# Editing an antibody Fv against ribosomal protein uS17

The target is small ribosomal subunit protein uS17 from Candidatus Mesenet: MSKKVLCGTVISSKSNKTIMVSILSVARDRLYKKVVRRCKKYSVHNPYVDEFCNPYKEGDLVKIQEYRPISSTKKWIVFKEEMC

The starting Fv is: VH: QVQLQESGAEVMKPGASVKISCKATGYTSTAQLAEWVKQRPGHGLEWIGEIDPKDGKIYYNEKFKGKATFTADTSSNTAYMQLSSLTSEDSAVYYCARNNEDDLYWGQGTTLTVSS VL: DIELTQSPATLSVTPGDSVSLSCRASQSDNLIIHWYQQKSHESPRLLIKYNTVRDSGIPSRFSGSGSGTDFTLSINSVETEDFGMYFCQQHDLYTATFGGGTKLEIK

Co-folded model of the target and the binder:
């Protein structure tokens, strides 16, 4: 129904208008009281690239939103809360 | 360079069916969604729907379910829209649009005239 | 379904005027708005994509802004080639919707 919005960490921004984002989920294993961490990588479209301003670098936090396929692997777009 | 060529203008009688084609050349990308848009004279643009030829997913505007049917032929890189049970309300220019990554390309439009 | 209401329906201006065209959505859902120009008997032309990004080759006098339910296309110092129809469009995961359009005409 609603589009999904996820928060993750930029792990690559070297491609034109594409960033790679790692989404971390954390769960606790109740039997062993152990924190389990899982990462999923997403290819994300960043249409807001400006030659004067590149808002995303490796390590940055970013929100991403679900979108129609832009390519066979890009089904997510940067969620922009404010203009650059 | 990507180019879109739609089939030529059609004059049809009420109750008939028509199939409009949209052939793409010069694509180098895997992103080839085909969208269809209707524009009646003196009216705005109406989104009819889209087809992703890669996985066959089709989305219709609810208004056009039962009226429009999408198909695609990946070997010829051609998308098709069939309009059934034509009425005078179907007289319009029909555009196809296809993306290549973030670039959007439009066909020249196919004029359909439905008259008795 | 999300409806887009464009206003005004017609805007009469003199070349050199600056104008704003409104597109209002019936509900807020992290909307992504695209803006198109269409001249008589031509295919639509993409002007602004993803709310604020000018498409390649679009003059800087065109700008997009807005958030929530209210979106604006601004034209700073209208030129004679700018007269025509302007449409906003939203895409979501499954469907897209066009606004009814604004006609920009010479006064």
């Amino acid at each position: 129904m609603s589009k999904k919005v996820l928060c993750g960490t930029v792990i690559s921004s070297k491609s034109n208008k594409t960033i790679m984002v790692s989404i971390l989920s954390v769960a606790r294993d109740r039997l062993y009281k152990k924190v389990v961490r899982r990462c999923k990588k997403y290819s994300v479209h960043n249409p807001y690239v400006d030659e004067f301003c590149n808002p995303y670098k490796e390590g940055d936090l970013v929100k991403i939103q679900e979108y129609r396929p832009i390519s066979s692997t890009k089904k997510w777009i940067v969620f922009k809360e404010e203009m650059c | 360079q990507v180019q879109l060529q739609e089939s030529g203008a059609e004059v049809m009688k009420p109750g008939a069916s028509v199939k409009i084609s949209c052939k793409a050349t010069g694509y180098t990308s895997t992103a080839q969604l085909a969208e269809w848009v209707k524009q009646r004279p003196g009216h705005g643009l109406e989104w009819i729907g889209e087809i992703d030829p890669k996985d066959g997913k089709i989305y219709y505007n609810e208004k056009f379910k039962g009226k429009a049917t999408f198909t695609a032929d990946t070997s010829s890189n051609t998308a098709y829209m069939q309009l059934s049970s034509l009425t005078s309300e179907d007289s319009a220019v029909y555009y196809c649009a296809r993306n290549n990554e973030d670039d959007l390309y439009w066909g020249q439009g196919t004029t359909l005239t439905v008259s008795s | 379904d999300i409806e887009l209401t464009q206003s005004p329906a017609t805007l009469s201006v003199t070349p050199g005027d600056s104008v704003s065209l409104s597109c209002r959505a019936s509900q807020s859902d992290n909307l992504i708005i695209h803006w198109y120009q269409q001249k008589s008997h031509e295919s639509p032309r993409l002007l602004i994509k993803y709310n604020t990004v000018r498409d390649s080759g679009i003059p800087s006098r065109f700008s997009g802004s807005g958030s929530g339910t209210d979106f604006t296309l601004s034209i700073n110092s209208v030129e004679t080639e700018d007269f025509g129809m302007y449409f906003c469009q939203q895409h979501d995961l499954y469907t897209a919707t066009f606004g009814g359009g604004t006609k920009l005409e010479i006064k």

Binder residues carry H: or L: for the heavy or light chain, numbered sequentially along each. Residues without a prefix belong to the target.

The site combines loops with short stretches of strand. At the start, the light chain covers Y67, I77, P47 and Y48 and reaches K3 near the N-terminus. Acidic heavy-chain residues form salt bridges with R68, K74 and K17.

Every structure here, and every gain, loss or tie, is a computational estimate rather than a measurement. Each mutant is built on the running best and compared with it.

## The light-chain loops and the K75 edge

With L:T52W/L:D92T, the modelled interface improves. In CDR-L2, L:T52 touches only M83, whereas the tryptophan spreads across Y48, F52 and the K80 to M83 stretch. Neighbouring L:V53 also gains contact with F52. Position L:92 in CDR-L3 merely goes from grazing R68 to grazing K3, so the large ring is the likelier contributor, though the edits are not separated. Both carry forward.

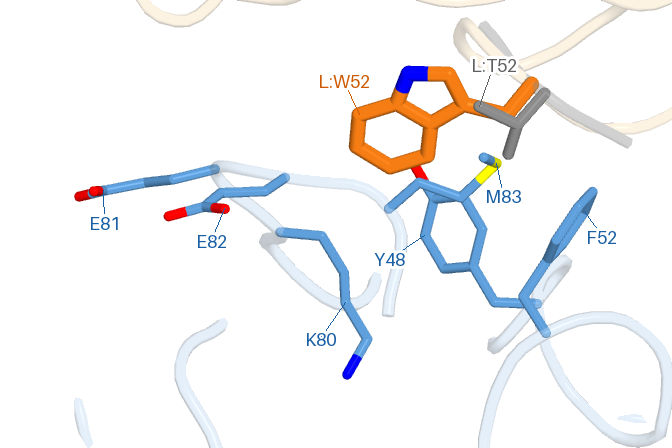
L:T52W beside Y48, F52 and K80 to M83, with the old side chain in gray, the new one in orange and target residues in blue. These views use one predicted model apiece and draw its polar contacts as dashes; only those that persist from model to model count as bonds in the text.

H:D55E/L:L93M gives stronger predicted binding. In CDR-H2, the aspartate hardly reaches K75, while glutamate, one methylene longer, forms a salt bridge with it. L:M93 lies against E66 and Y67 as the leucine did. R68 gains a hydrogen bond from H:N99 but loses its bonds to H:E50 and L:H91. The added reach toward K75 may explain the gain, and this pair joins the running best.

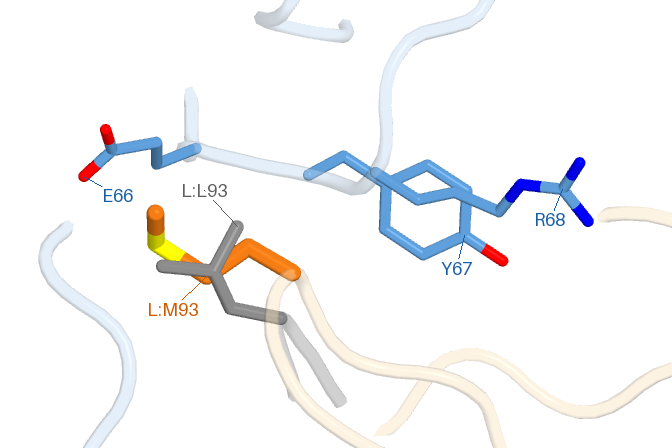
L:L93M next to E66, Y67 and R68.

For L:Y50T/L:H91I, the modelled interface deteriorates sharply. L:Y50 in CDR-L2 normally rests on P47, Y48, Y67 and I77, and L:H91 in CDR-L3 on Y67 and R68. The mutant cannot be placed on the target with confidence, so there are no new contacts to read. Swapping both rings for branched side chains plausibly removes too much support around Y67. The edits are dropped.

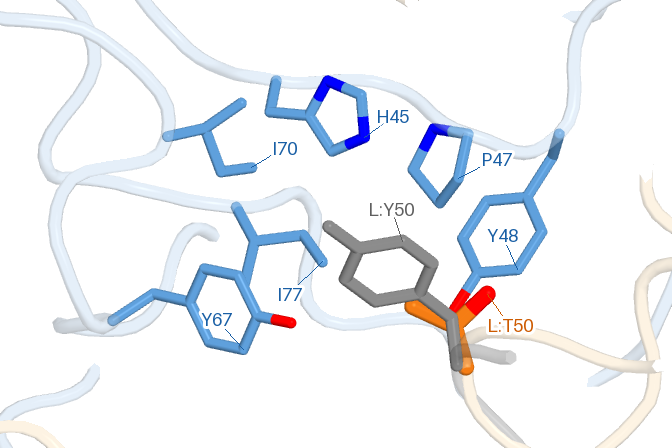
The L:Y50T position, with H45, P47, Y48, Y67, I70 and I77.

## CDR-L1 and the heavy chain around R68

Predicted binding is weaker for L:L31A/L:I32V. Position L:31 only brushes K3 with either side chain. At L:32, isoleucine spans Y67 and I77, but the shorter valine reaches only Y67. L:H91 also loses its packing on Y67, and H:N99 its hydrogen bonds to R68 and I70. A new bond from L:S67 to the E81 backbone apparently cannot make up for the looser fit, and neither edit stays.

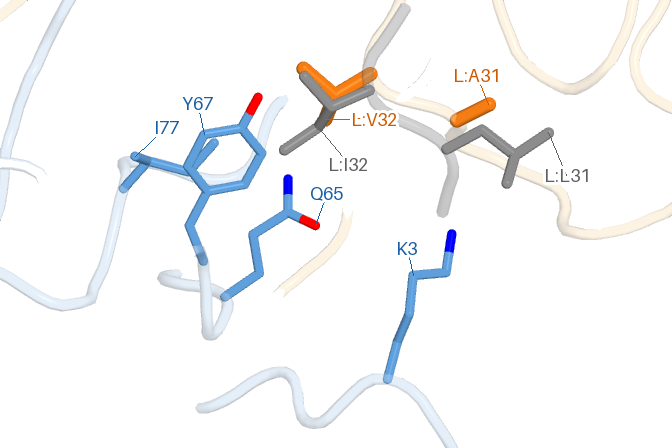
L:I32V/L:L31A among K3, Q65, Y67 and I77.

L:N30Y/L:Q90E improves the modelled interface. The tyrosine keeps the asparagine's backbone hydrogen bond to K3 and its contact with F79, then adds packing on V5 and a backbone bond to Q65. In CDR-L3, L:Q90 has no lasting target contact, but glutamate pairs with the positive charge of K3. Either the added nonpolar cover or the salt bridge could be responsible, and both edits are kept.

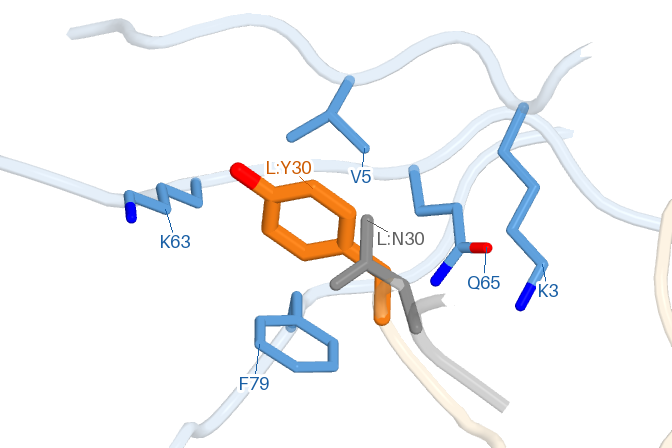
L:N30Y near K3, V5, K63, Q65 and F79.

The mutant H:L33Y/H:N99L/L:I32F has stronger predicted binding. L:F32 retains Y67 and I77 and extends to Q65 and F79. Together with the valine result, that suggests this spot rewards nonpolar bulk. In CDR-H3, H:L99 trades the asparagine's hydrogen bonds for packing against R68 and I70, while H:Y33 in CDR-H1 covers R68 and P69 as leucine did. H:D102 settles against I70, and H:E101 loses its salt bridge to K74. No edit can be credited alone, and all three enter the running best.

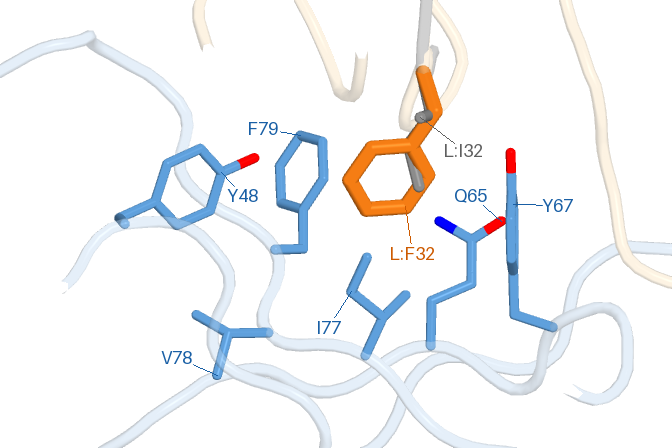
L:I32F with Y48, Q65, Y67, I77, V78 and F79.

H:E35V/H:L99G/L:D29G makes predicted binding much weaker. Valine cannot replace the salt bridge from H:E35 in CDR-H1 to R68, and glycine has no side chain to cover R68 and I70. L:G29 still bonds to K3, since that interaction uses the backbone. The heavy-chain edits therefore look like the main cost, leaving R68 short of both a countercharge and packing. The running best is unchanged.

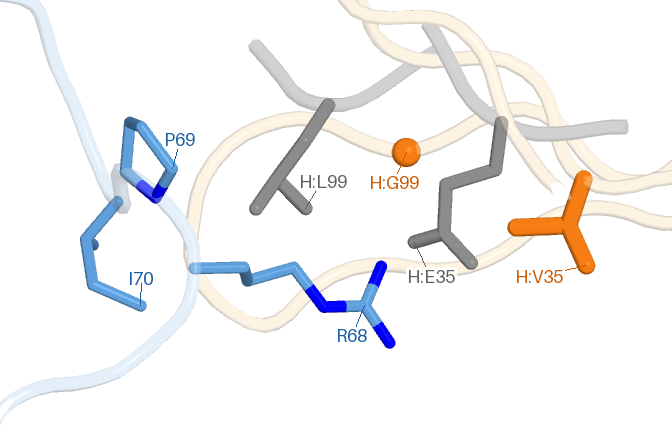
H:L99G/H:E35V facing R68, P69 and I70.

The modelled interface deteriorates greatly with H:Y33V/H:E35P/L:Y50W. The ring contact with R68 and P69 and the H:E35 salt bridge give way to glancing contacts with R68. Proline may also distort the local backbone. H:E50 picks up R68, but CDR-H2 loses packing on P69, K75 and M1. L:W50 keeps most of the tyrosine's contacts, exchanging H45 for I70, so its share of the damage is unclear. None of the edits is retained.

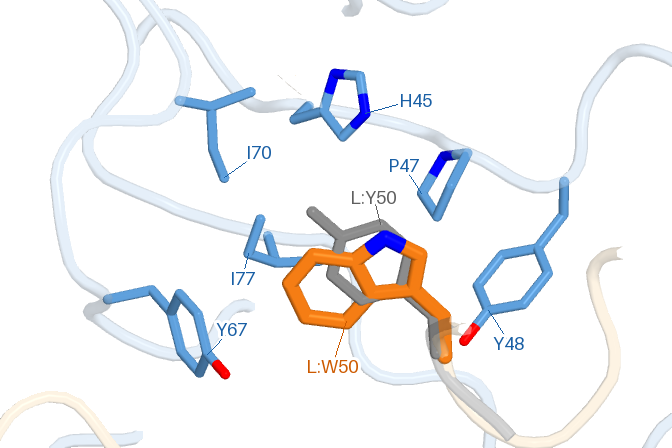
L:Y50W amid H45, P47, Y48, Y67, I70 and I77.

With H:L99Q/L:Y30Q/L:M93D, predicted binding is far weaker. No reliable bound arrangement emerges, so only the old contacts offer clues. Polar side chains replace those lying against R68 and I70, V5 and F79, and E66 and Y67. Such groups are costly to bury without partners, and L:D93 might also repel E66. The mutant is discarded.

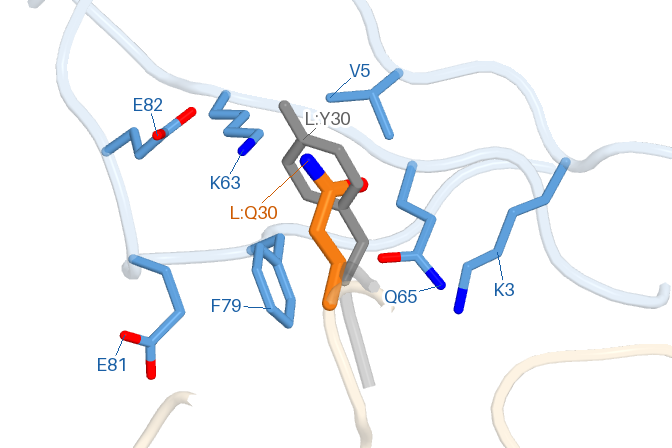
The L:Y30Q position, with K3, V5, K63, Q65, F79, E81 and E82.

## R68 and the target's N-terminus

H:E35D/L:Y94H causes a large deterioration in the modelled interface. The aspartate still forms a salt bridge with R68, and H:E50 joins it, but CDR-H2 again loses packing on P69, K75 and M1. In CDR-L3, L:Y94 hydrogen-bonds to the backbone of M1 and K3 and lies against M1 and S2, whereas histidine keeps only the M1 contact. The shorter acid may shift the heavy chain, although these contacts do not establish which edit is costly. Both are left behind.

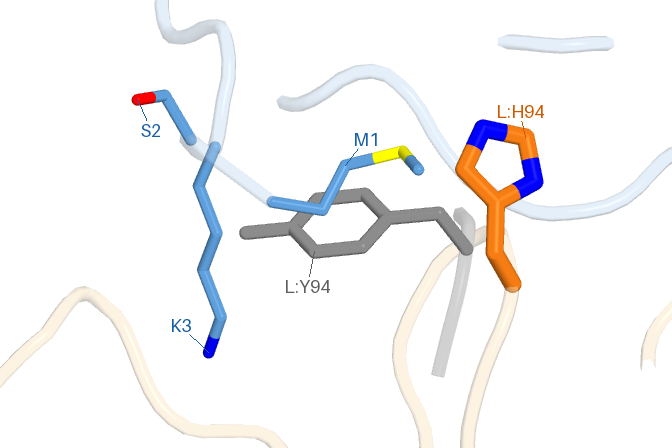
L:Y94H beside M1, S2 and K3.

Predicted binding is about the same for H:L99M/L:Y94S. Methionine covers R68 and I70 much as leucine does. Serine, like histidine, gives up the tyrosine's hydrogen bonds and touches only M1. Those bonds therefore seem dispensable, which casts more suspicion on H:E35D in the previous mutant without proving it responsible. The running best keeps H:L99 and L:Y94.

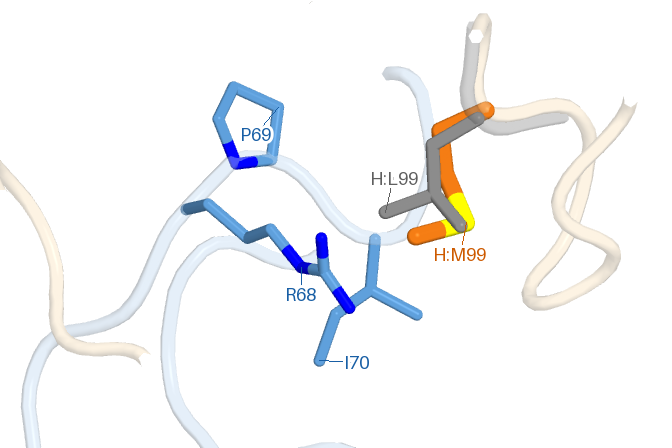
H:L99M against R68, P69 and I70.

## The light chain over Y67, I77 and F79

L:F32E/L:Y50F leaves predicted binding much weaker. L:E32 makes hydrogen bonds to Y48 and Q65 and a salt bridge with K80, but it loses F79 and puts a charge against Y67 and I77. L:F50 keeps most of the ring packing while losing H45 and the backbone bond to Y48. H:D102 also loses its hydrogen bonds to H45 and I70. The new polar contacts probably fail to repay the cost of burying a carboxylate, though the missing hydroxyl may matter too. The pair is not adopted.

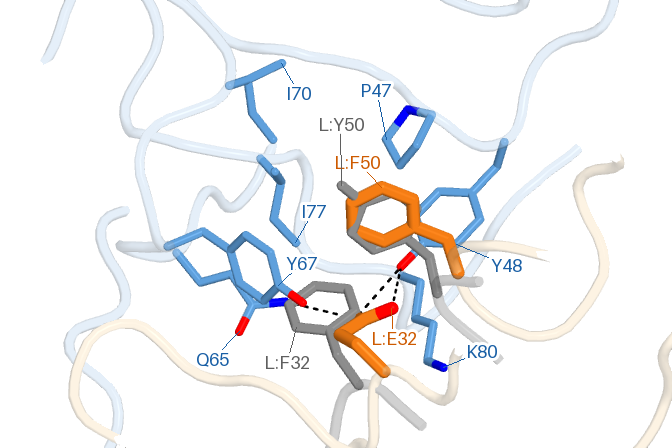
L:Y50F/L:F32E with P47, Y48, Q65, Y67, I70, I77 and K80.

Under L:Y30N/L:W52T/L:M93L, which restores the starting residues at these positions, the modelled interface deteriorates markedly. L:N30 loses V5 and Q65 while picking up K80, and L:T52 shrinks back to M83 alone. L:L93 keeps E66 and Y67. Contact between L:F32 and F79 also disappears, as does the L:E90 salt bridge to K3. This supports a joint role for the two aromatic residues, which remain in the running best along with L:M93.

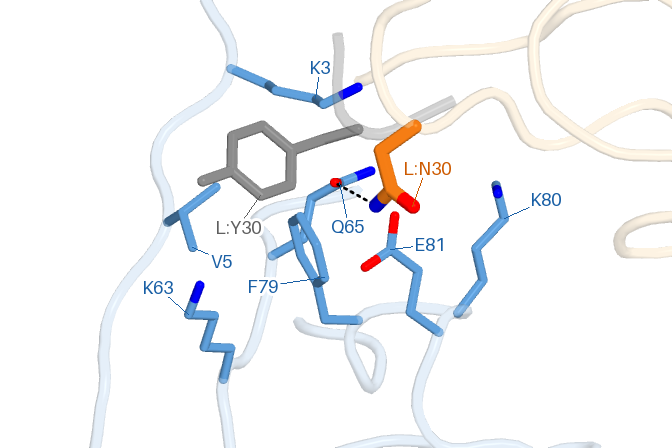
L:Y30N near K3, V5, Q65, F79 and K80.

Predicted binding is far weaker with L:D29L/L:Y30F/L:L31W. Tryptophan turns a marginal position into one that presses on Q65, E66 and Y67. However, the backbone hydrogen bonds from L:29 and L:30 vanish, and L:F30 touches K3 and V5 but no longer F79. L:F32 loses F79 too, and L:E90 loses K3. The added bulk may push CDR-L1 out of register, so these edits go no further.

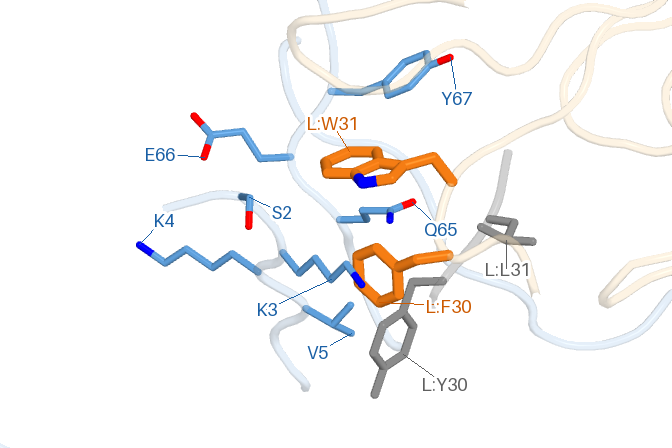
L:Y30F/L:L31W alongside S2 to V5 and Q65 to Y67.

## The heavy-chain rim and CDR-L3

H:E55A/H:Y59W leaves the modelled interface essentially unchanged. Alanine gives up the salt bridge to K75, but nearby H:D52 takes it over. At H:59, also in CDR-H2, tryptophan rests on M1 just as tyrosine does. K75 seems able to use either acidic partner, and the running best stands.

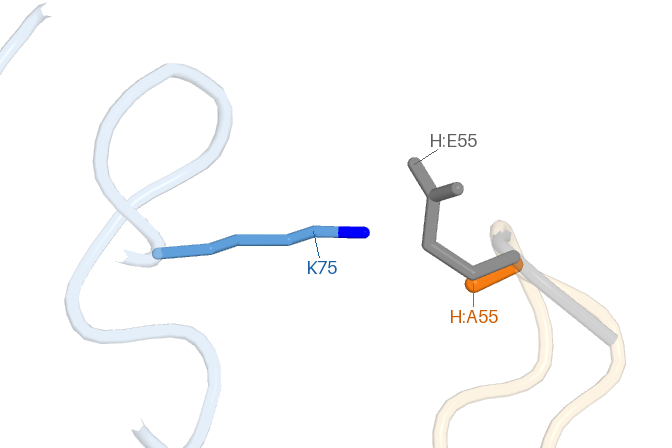
H:E55A opposite K75.

For H:A31R/H:D102M, predicted binding holds roughly level. In CDR-H1, alanine scarcely meets S72, while arginine lies along P69, S72 and K75 and bonds to the S72 backbone. It also brings a positive charge close to K75. In CDR-H3, methionine loses the aspartate's hydrogen bonds and packing at H45 and I70, leaving only faint contacts. Gains and losses may cancel, and neither edit is taken up.

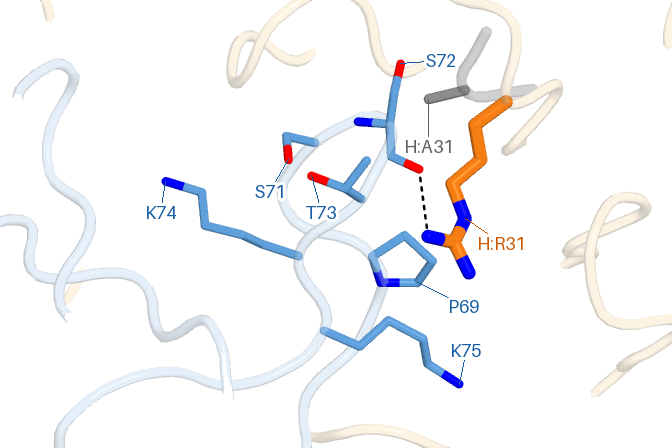
H:A31R next to P69 and S71 to K75.

H:D52M/L:M93V makes no appreciable difference to the modelled interface. H:M52 keeps P69 and adds R68, while L:V93 preserves the contacts with E66 and Y67. Elsewhere, H:A31 gains P69 and S71, but CDR-H3 loses its backbone bonds to I70. Both edited positions appear to tolerate these nonpolar replacements, and the running best stays as it is.

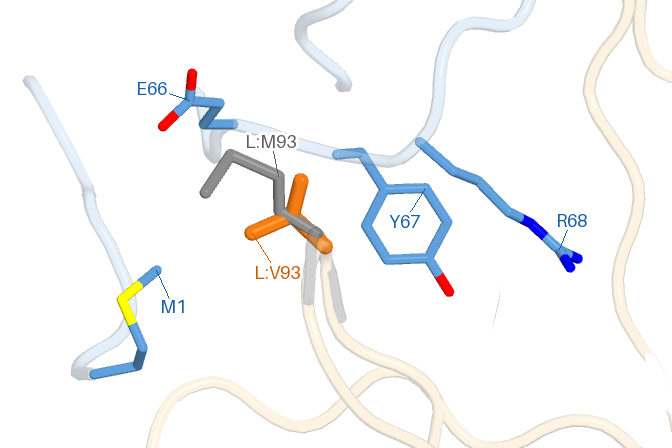
L:M93V with M1, E66, Y67 and R68.

## What this target wants from a binder

The overall best carries H:L33Y/H:D55E/H:N99L and L:N30Y/L:I32F/L:T52W/L:Q90E/L:D92T/L:L93M. Its interface is modelled with confidence, and its predicted binding is far stronger than that of the starting Fv.

Its sequence is: VH: QVQLQESGAEVMKPGASVKISCKATGYTSTAQYAEWVKQRPGHGLEWIGEIDPKEGKIYYNEKFKGKATFTADTSSNTAYMQLSSLTSEDSAVYYCARLNEDDLYWGQGTTLTVSS VL: DIELTQSPATLSVTPGDSVSLSCRASQSDYLFIHWYQQKSHESPRLLIKYNWVRDSGIPSRFSGSGSGTDFTLSINSVETEDFGMYFCQEHTMYTATFGGGTKLEIK

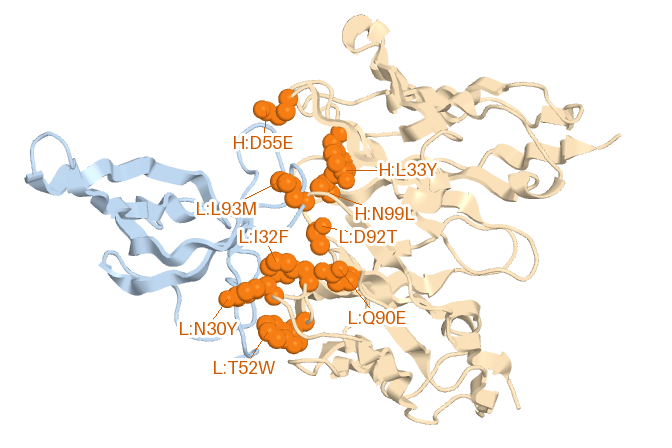
The whole complex, with the target in pale blue, the binder in pale orange and side chains that differ from the start as orange spheres.

The predictions favor broad aromatic coverage from the light chain: L:Y30 over V5 and F79, L:F32 over Y67, I77 and F79, L:Y50 over P47, Y48 and Y67, and L:W52 over Y48, F52 and the C-terminal loop. Because the edits come in groups, the case for each residue is an inference.

Around R68, they favor the glutamate at H:35, with H:Y33 and L:H91 alongside and leucine or methionine at H:99 reaching to I70. Acids also suit the lysines, with L:E90 at K3 and a CDR-H2 carboxylate at K75. There is more freedom at H:55, H:59 and L:94, and L:93 accepts methionine or valine.

What to avoid, by these predictions, is shrinking the aromatic side chains at the core of the contact, putting charge at L:32, shortening or removing the acid at H:35, and crowding CDR-L1 at the expense of its backbone hydrogen bonds to K3.